# A nanobody interface on a DUF424 protein

A phenylalanine on a short helix stood out among the strands and loops of this site on the target, a DUF424 domain-containing protein from Thermoproteota. All structures and binding changes here were computed, not measured.

Target sequence: MQEPLVYMKVFEVNGEKLVAICDEEVLGARLKEDKITLYVDPNFYGERLVPLSVALEEAKTATLLNLVGENIVNAAVREGLVHPQAILRVQGVPHAQVIRMTW

Starting nanobody: EVQLVESGGGLVQPGGSLTLSCAASGFTISDYIMAWYRQAPGKKRELVAGVTTYGDADYMDSVKGRFTISRDNAKNSVYLQMNSLRAEDTAVYYCAAFENRDGRWTTFYWGQGTLVTVSS

Predicted starting complex, target first:
Amino acid sequence: MQEPLVYMKVFEVNGEKLVAICDEEVLGARLKEDKITLYVDPNFYGERLVPLSVALEEAKTATLLNLVGENIVNAAVREGLVHPQAILRVQGVPHAQVIRMTW
Amino acid sequence: EVQLVESGGGLVQPGGSLTLSCAASGFTISDYIMAWYRQAPGKKRELVAGVTTYGDADYMDSVKGRFTISRDNAKNSVYLQMNSLRAEDTAVYYCAAFENRDGRWTTFYWGQGTLVTVSS
């Protein structure tokens, strides 16, 4: 089975877990549309290149998610991690910032 | 100097309402995920509500439908509207700013807190 690879970095700050994930092809992109800029910063996203399914499992335990790209954002919607209304597109590239309350 | 200053707490009867305010200075909230935490005596601090930089909000289950978080980037402020208050909502409420997306996620700012007491 072939699945997309995504970049992922995990942060632990003040007891909260953030997972930053971006599609492989968008790392380093500098996008601008109207008043919005999006830099897919390799220092923020680019720690590990993993299969999409591995990144999704990591994301399920995070309080905070930051996701860039069609593959990861669409998968996160299908998994119920992202509401479609929380997606902003910059030059066609979807970005989602998510707070997930842990139970 | 970076500050978050909460206000609007007080004593209220069960079923009542309060609006908490959080004024930020020393930074611009527009790039930050903003949140409210609360801590009751002898309990762990818990995340109550959060709002993203795009304006999307989420809540802990016990306050859904009763609390509304909002942000006003022009006033550099965040609000928590608390309705149908219950005794278990009694706590010190803290405003928090988590980070912006440019790799500064590890920077958290916290206010001093405002006390909400729900008692008859």
């Amino acid at each position: 089975m072939q699945e997309p690879l995504v970049y992922m970095k995990v942060f632990e700050v003040n007891g909260e877990k953030l997972v930053a994930i971006c599609d492989e092809e968008v790392l380093g992109a500098r996008l601008k549309e109207d008043k919005i800029t999006l830099y897919v910063d390799p220092n923020f996203y680019g720690e590990r290149l993993v299969p999409l399914s591995v990144a999704l499992e990591e994301a399920k335990t995070a309080t905070l998610l930051n996701l860039v790209g069609e593959n990861i954002v669409n998968a996160a919607v299908r998994e119920g991690l992202v509401h479609p209304q929380a997606i902003l597109r910059v030059q066609g590239v979807p970005h989602a910032q998510v707070i997930r309350m842990t139970w | 100097e970076v500050q978050l200053v909460e206000s609007g707490g007080g004593l209220v009867q069960p079923g009542g309402s309060l609006t908490l305010s959080c004024a930020a200075s020393g930074f611009t909230i527009s790039d930050y995920i903003m949140a409210w935490y609360r801590q009751a005596p002898g309990k762990k601090r818990e995340l109550v509500a959060g709002v993203t930089t795009y304006g999307d909000a989420d809540y802990m289950d016990s306050v859904k439908g009763r609390f509304t978080i909002s942000r006003d980037n022009a006033k550099n402020s965040v609000y928590l509207q608390m309705n149908s208050l219950r005794a278990e909502d009694t706590a010190v409420y803290y405003c928090a700013a988590f980070e912006n997306r440019d790799g500064r996620w590890t920077t958290f700012y916290w206010g001093q807190g405002t006390l909400v007491t729900v008692s008859s």

Each design was made from, and compared with, the best one so far, called the parent. Numbering runs sequentially along each chain and follows no antibody scheme.

## CDR3 and the neighbouring loops

Design 1 combined M34F, D58L and F108L, one in each CDR, and our model estimated that they diminished binding. Neither this design nor the starting nanobody could be placed reliably on the target, so no contacts explained the difference.

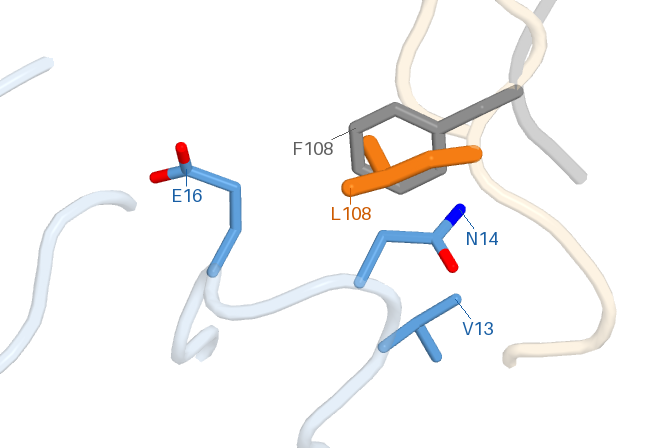
F108L near target V13, N14 and E16, with the old side chain gray, the new one orange and target residues blue. Throughout, dashed lines are the polar contacts of just the one model drawn; the text follows the consensus of the predictions, so the two can differ.

Design 2 carried I33P and F98L, and predicted binding was weaker. Its position on the target was also uncertain, leaving the cause unknown, and the starting nanobody remained the parent.

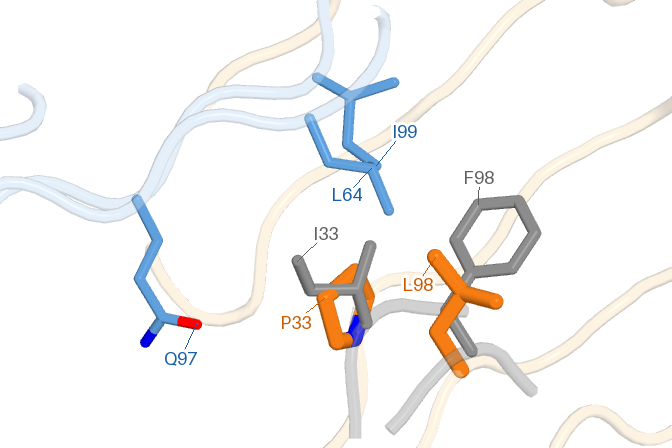
I33P and F98L with target L64, Q97 and I99.

For design 3, carrying F98Y and R101Q in CDR3, the modelled association was favored over the parent's. A defined binding mode emerged, with binder Y98 resting against target E16 and L64, and binder Q101 grazing target T37, L38, Y39, F44 and H95. Tyrosine adds a hydroxyl to the ring, which may have suited a spot between an acid and a leucine, although either replacement could have been responsible. Both were carried forward.

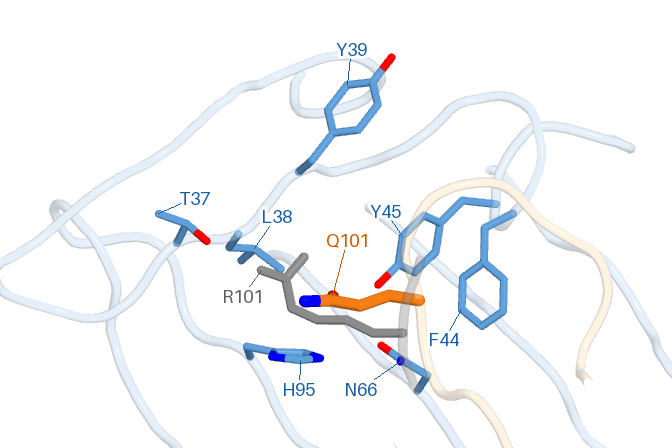
R101Q with target T37, L38, Y39, F44 and H95.

Design 4 paired Y98F with T106V, which the model estimated to reduce binding. In the parent, Y98 lay against target E16 and L64, and T106 brushed target F11 and V13. The new design had no dependable placement. That fitted a role for the tyrosine hydroxyl, but the valine could not be ruled out as the cause.

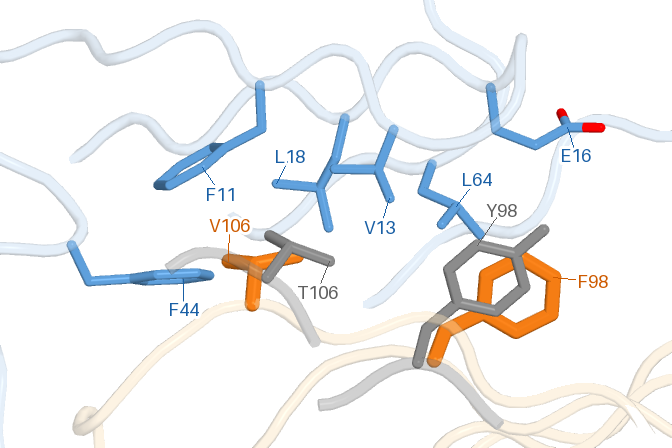
Y98F and T106V with target F11, V13, E16 and L64.

After N100D, R104Q and F108R in design 5, computed binding was much weaker, and the binding mode became uncertain. The parent's N100 had hydrogen-bonded to target N66 and Q97, its F108 had covered target V13 and N14, and its R104 had no lasting contact. Placing charges against two uncharged patches may have been costly, since charged groups resist giving up their water.

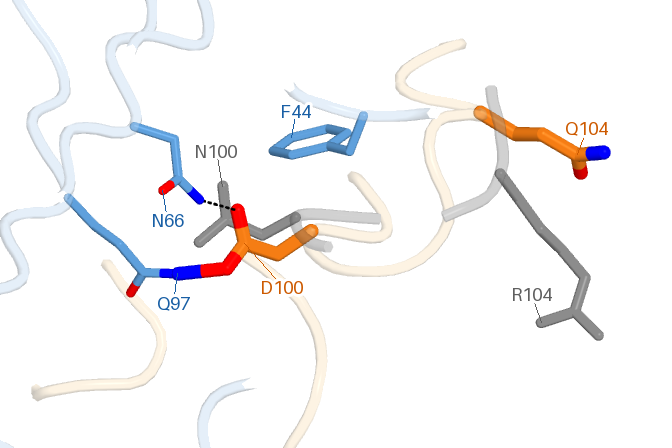
N100D and R104Q with target F44, N66 and Q97.

## CDR1 and CDR2 along the target's C-terminal strand

For design 6, with T52I and D58G, the predicted association was strongly disfavored relative to the parent's. Binder T52 had sat against target Q97 and I99, and binder D58 against target M101. No reliable complex remained. Isoleucine may have crowded the strand, or glycine may have loosened CDR2 while removing a side-chain contact.

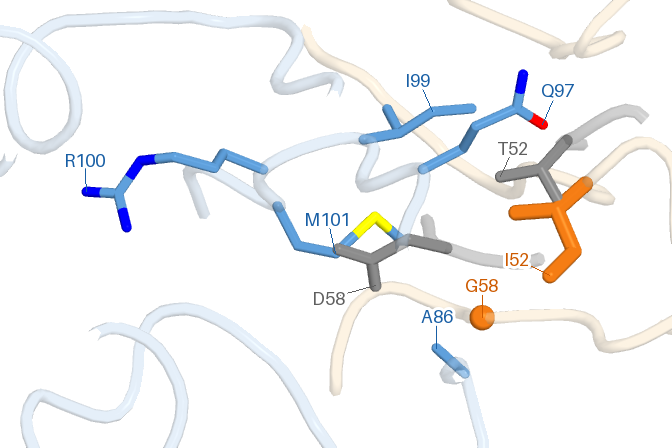
T52I and D58G with target Q97, I99 and M101.

Design 7 introduced I33S, G50V and D56I, and our model estimated that binding fell. In the parent, I33 met target L64 and I99, G50 lay just within reach of target I99 and M101, and D56 leaned on target A86. The altered binder could not be placed with confidence. Serine would cover the hydrophobic pair poorly, and valine might not fit where glycine had, but these effects were not separated.

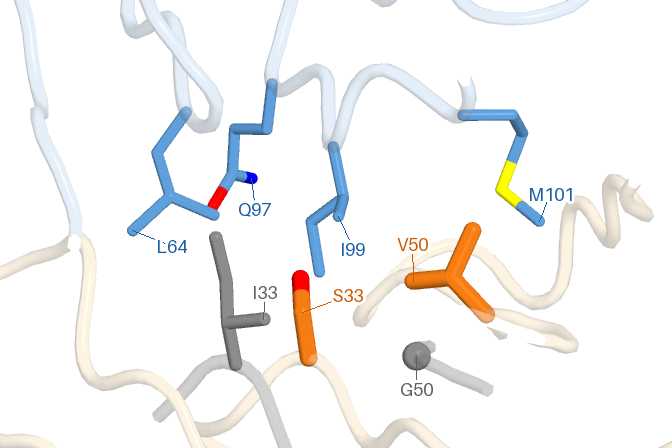
I33S and G50V with target L64, Q97, I99 and M101.

## CDR3 between the target's strands and helix

With N100I, Q101S and T106P in design 8, predicted binding was stronger. Binder I100 gave up the asparagine's side-chain hydrogen bonds, kept the backbone bond to target N66 and packed against target Q97. Binder S101 only skimmed target F44 and N66. Where threonine had made glancing contact, binder P106 settled against target F11 and F44. Elsewhere, binder L47 gained packing with target I99 as binder T52 lost it, and binder T53 gained packing with target Q97.

Proline stacks well against aromatic rings and stiffens a loop, so better nonpolar packing was a plausible explanation. This design became the parent.

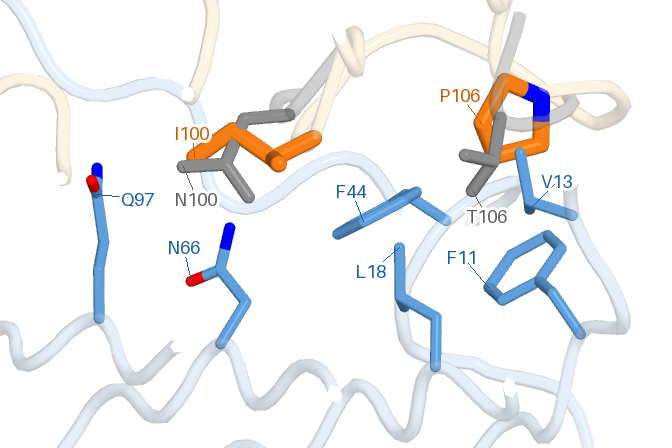
N100I and T106P with target F11, F44, N66 and Q97.

For design 9, carrying Y98V, G103N and F108D, the computed association was far less favorable than the parent's, with no trustworthy placement. Binder Y98 and F108 had shared target V13 and N14, with the tyrosine also reaching target L64 and hydrogen-bonding to target N14. The backbone of binder G103 had bonded to target D41. Removing both rings probably uncovered their patch, and asparagine may have disturbed the loop's shape.

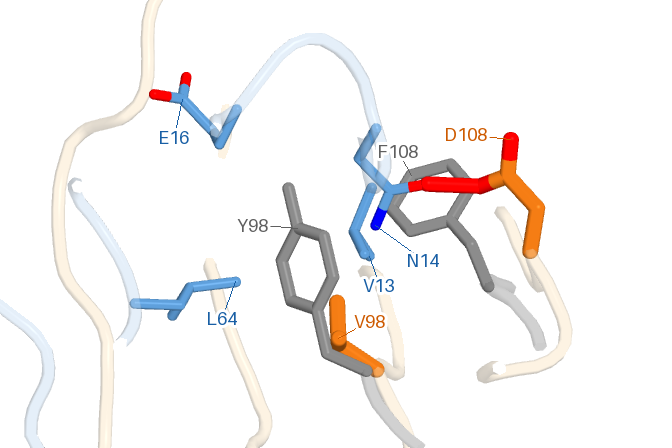
Y98V and F108D with target V13, N14, E16 and L64.

Design 10 combined Y98H and R104P, which the model estimated to diminish binding sharply. The parent's Y98 had engaged target V13, N14 and L64, and its R104 had rested on target N43, whereas the new complex was too uncertain to assign contacts. The smaller, more polar histidine may have filled the tyrosine's place poorly, or proline may have distorted the loop.

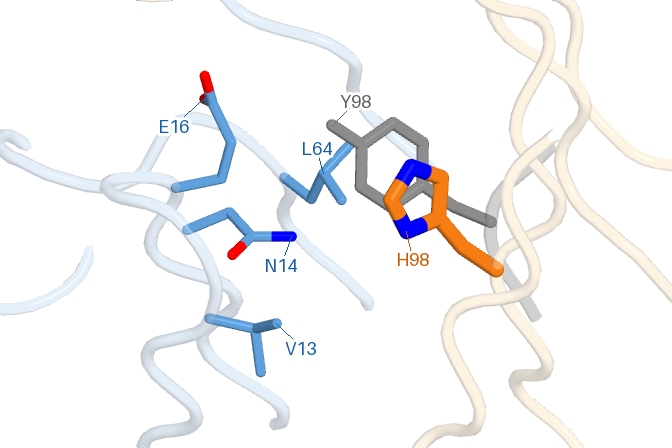
Y98H with target V13, N14, E16 and L64.

## The CDR2 flank, CDR1 and the CDR3 tip

After Y54F and D102R in design 11, modelled binding was stronger. Binder F54 lost the tyrosine's hydrogen bond to target H95, but extended its packing from target L88 and H95 to A86, A96 and Q97. Binder D102 had held a negative charge close to target D41, whereas R102 lightly touched target D41 and F44. Relief of that repulsion was a likely contributor, though it was not tested alone.

Binder D58 also gained contact with target R100, and binder P106 with target L18, while binder T53 lost a backbone hydrogen bond to target Q97. Both replacements were kept.

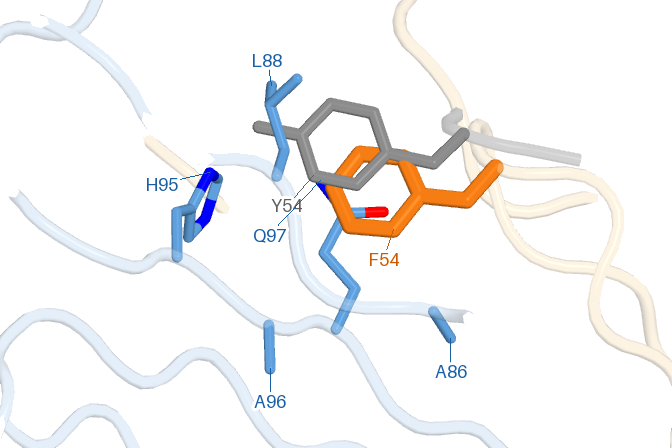
Y54F with target A86, L88, H95, A96 and Q97.

For design 12, with D58N and R104E, the predicted association was favored over the parent's. Binder D58 had packed against target R100 and M101 and bonded to the latter's backbone, while N58 merely brushed these and target I99. Binder E104 lay on target N43 as the arginine had. These contacts did not explain the gain, which may have come from a new salt bridge between binder framework R45 and target E16. Binder F54 lost its packing against target A86. This design became the parent.

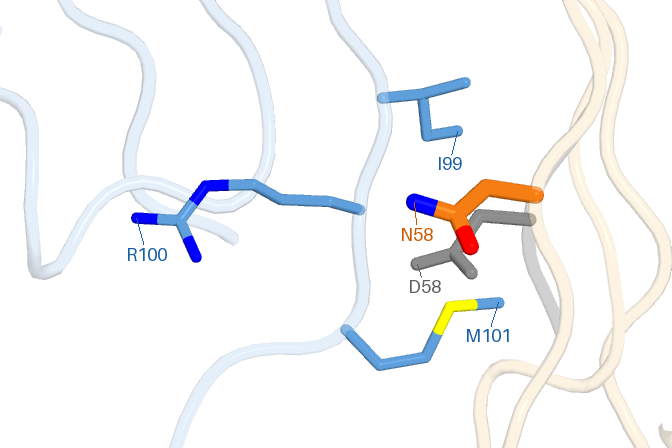
D58N with target I99, R100 and M101.

Design 13 carried I33V and F54Y, and our model estimated that they weakened binding. One carbon shorter than isoleucine, binder V33 held target I99 but lost target L64. Binder Y54 regained the hydrogen bond to target H95 and gave up packing against target A96 and Q97. Reduced cover of target L64 was a plausible cost, although the tyrosine could also have contributed.

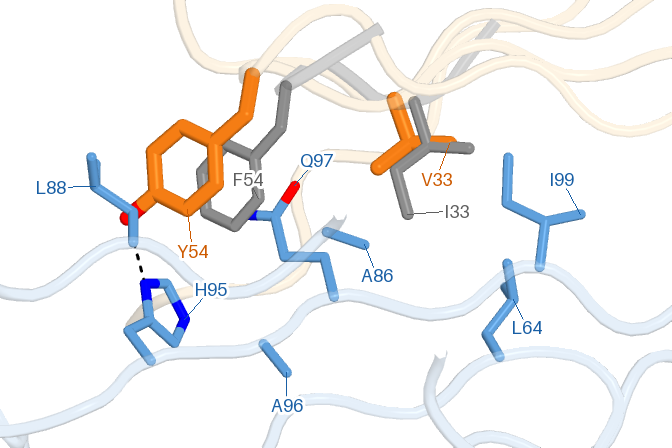
F54Y and I33V with target L64, L88, H95 and I99.

With D31T and T53I in design 14, computed binding was much weaker, and the binder had no settled position. The parent's D31 had made no consistent contact, but its T53 had hydrogen-bonded to target Q97. An isoleucine side chain cannot form that bond, which made T53I the likelier cause.

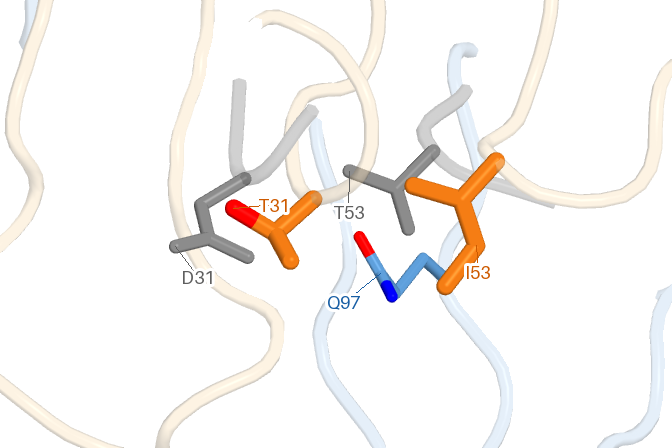
T53I and D31T with target Q97.

For design 15, carrying I100V and G103K, the modelled association was strongly disfavored relative to the parent's. Binder I100 had packed against target L18 and bonded through its backbone to target N66, whereas V100 only grazed target N66 and Q97. Binder K103 traded the glycine's backbone bond to target D41 for faint contact with target D41, N43 and F44.

Binder R45 and Y98 also lost hydrogen bonds to target N14, and the salt bridge to target E16 disappeared, although binder W110 gained contact with target N14. Such scattered losses suggested that CDR3 had shifted.

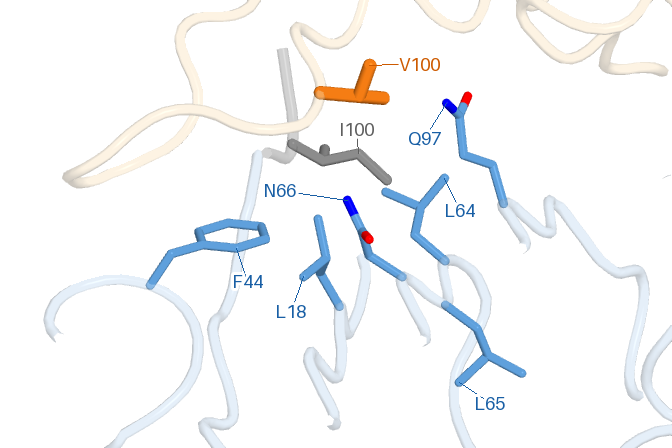
I100V with target L18, L64, N66 and Q97.

Design 16 combined T28S, F54T and W105H, which our model estimated to boost binding. Binder positions 28 and 105 had no persistent target contact before or after. Binder T54 surrendered the ring's packing against target L88, H95, A96 and Q97 and just reached target A86. Binder T52 lost its packing against target Q97, while binder D56 gained packing and a hydrogen bond with target H83. The smaller residue at 54 may have let CDR2 settle toward that histidine, but no replacement was isolated. All three were kept.

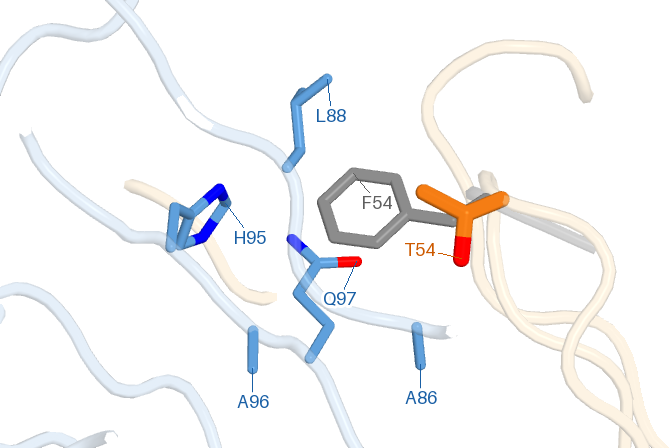
F54T with target A86, L88, H95, A96 and Q97.

## The interface as a whole

Design 16 was the best overall, with a confidently modelled interface and far better predicted binding than the start. It carried T28S, Y54T, D58N, F98Y, N100I, R101S, D102R, R104E, W105H and T106P.

Final sequence: EVQLVESGGGLVQPGGSLTLSCAASGFSISDYIMAWYRQAPGKKRELVAGVTTTGDANYMDSVKGRFTISRDNAKNSVYLQMNSLRAEDTAVYYCAAYEISRGEHPTFYWGQGTLVTVSS

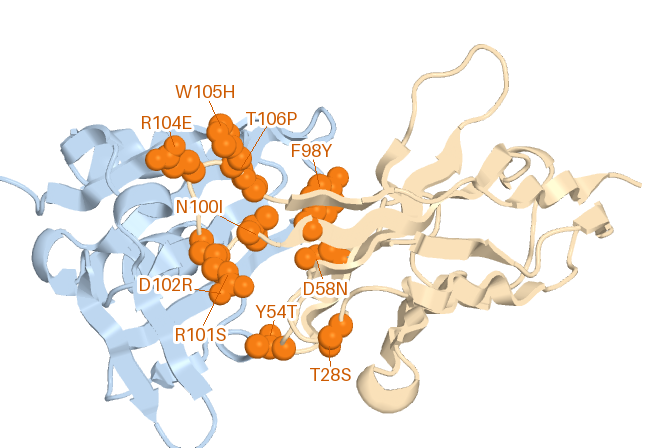
The whole final complex, with the target pale blue, the binder pale orange and side chains that differ from the start as orange spheres.

The predictions favored nonpolar cover for the target's strands. Binder I33 covered target L64 and I99, binder I100 met target L18 and L64, and binder P106 lay on target F11, V13 and L18. The binder's aromatic Y98 and F108 shared target V13 and N14, and every confidently placed design had tyrosine at 98. From the binder's framework, L47 covered target I99 and M101, while Y37, R45 and W110 together engaged target N14 and E16.

Around this core, the favored designs supplied hydrogen-bond partners: binder T53 for target Q97, binder D56 for target H83, binder N58 for the backbone of target I99, and the backbones of binder I100 and G103 for target N66 and D41, respectively. Binder position 54 did not need a ring.

Because replacements always came in groups, the cautions are inferences. On the binder, the predictions leaned against shorter side chains at 33, valine at 100, charges at 100 or 108, isoleucine at 52 or 53, the loss of glycine at 103, and an acid at 102 beside target D41.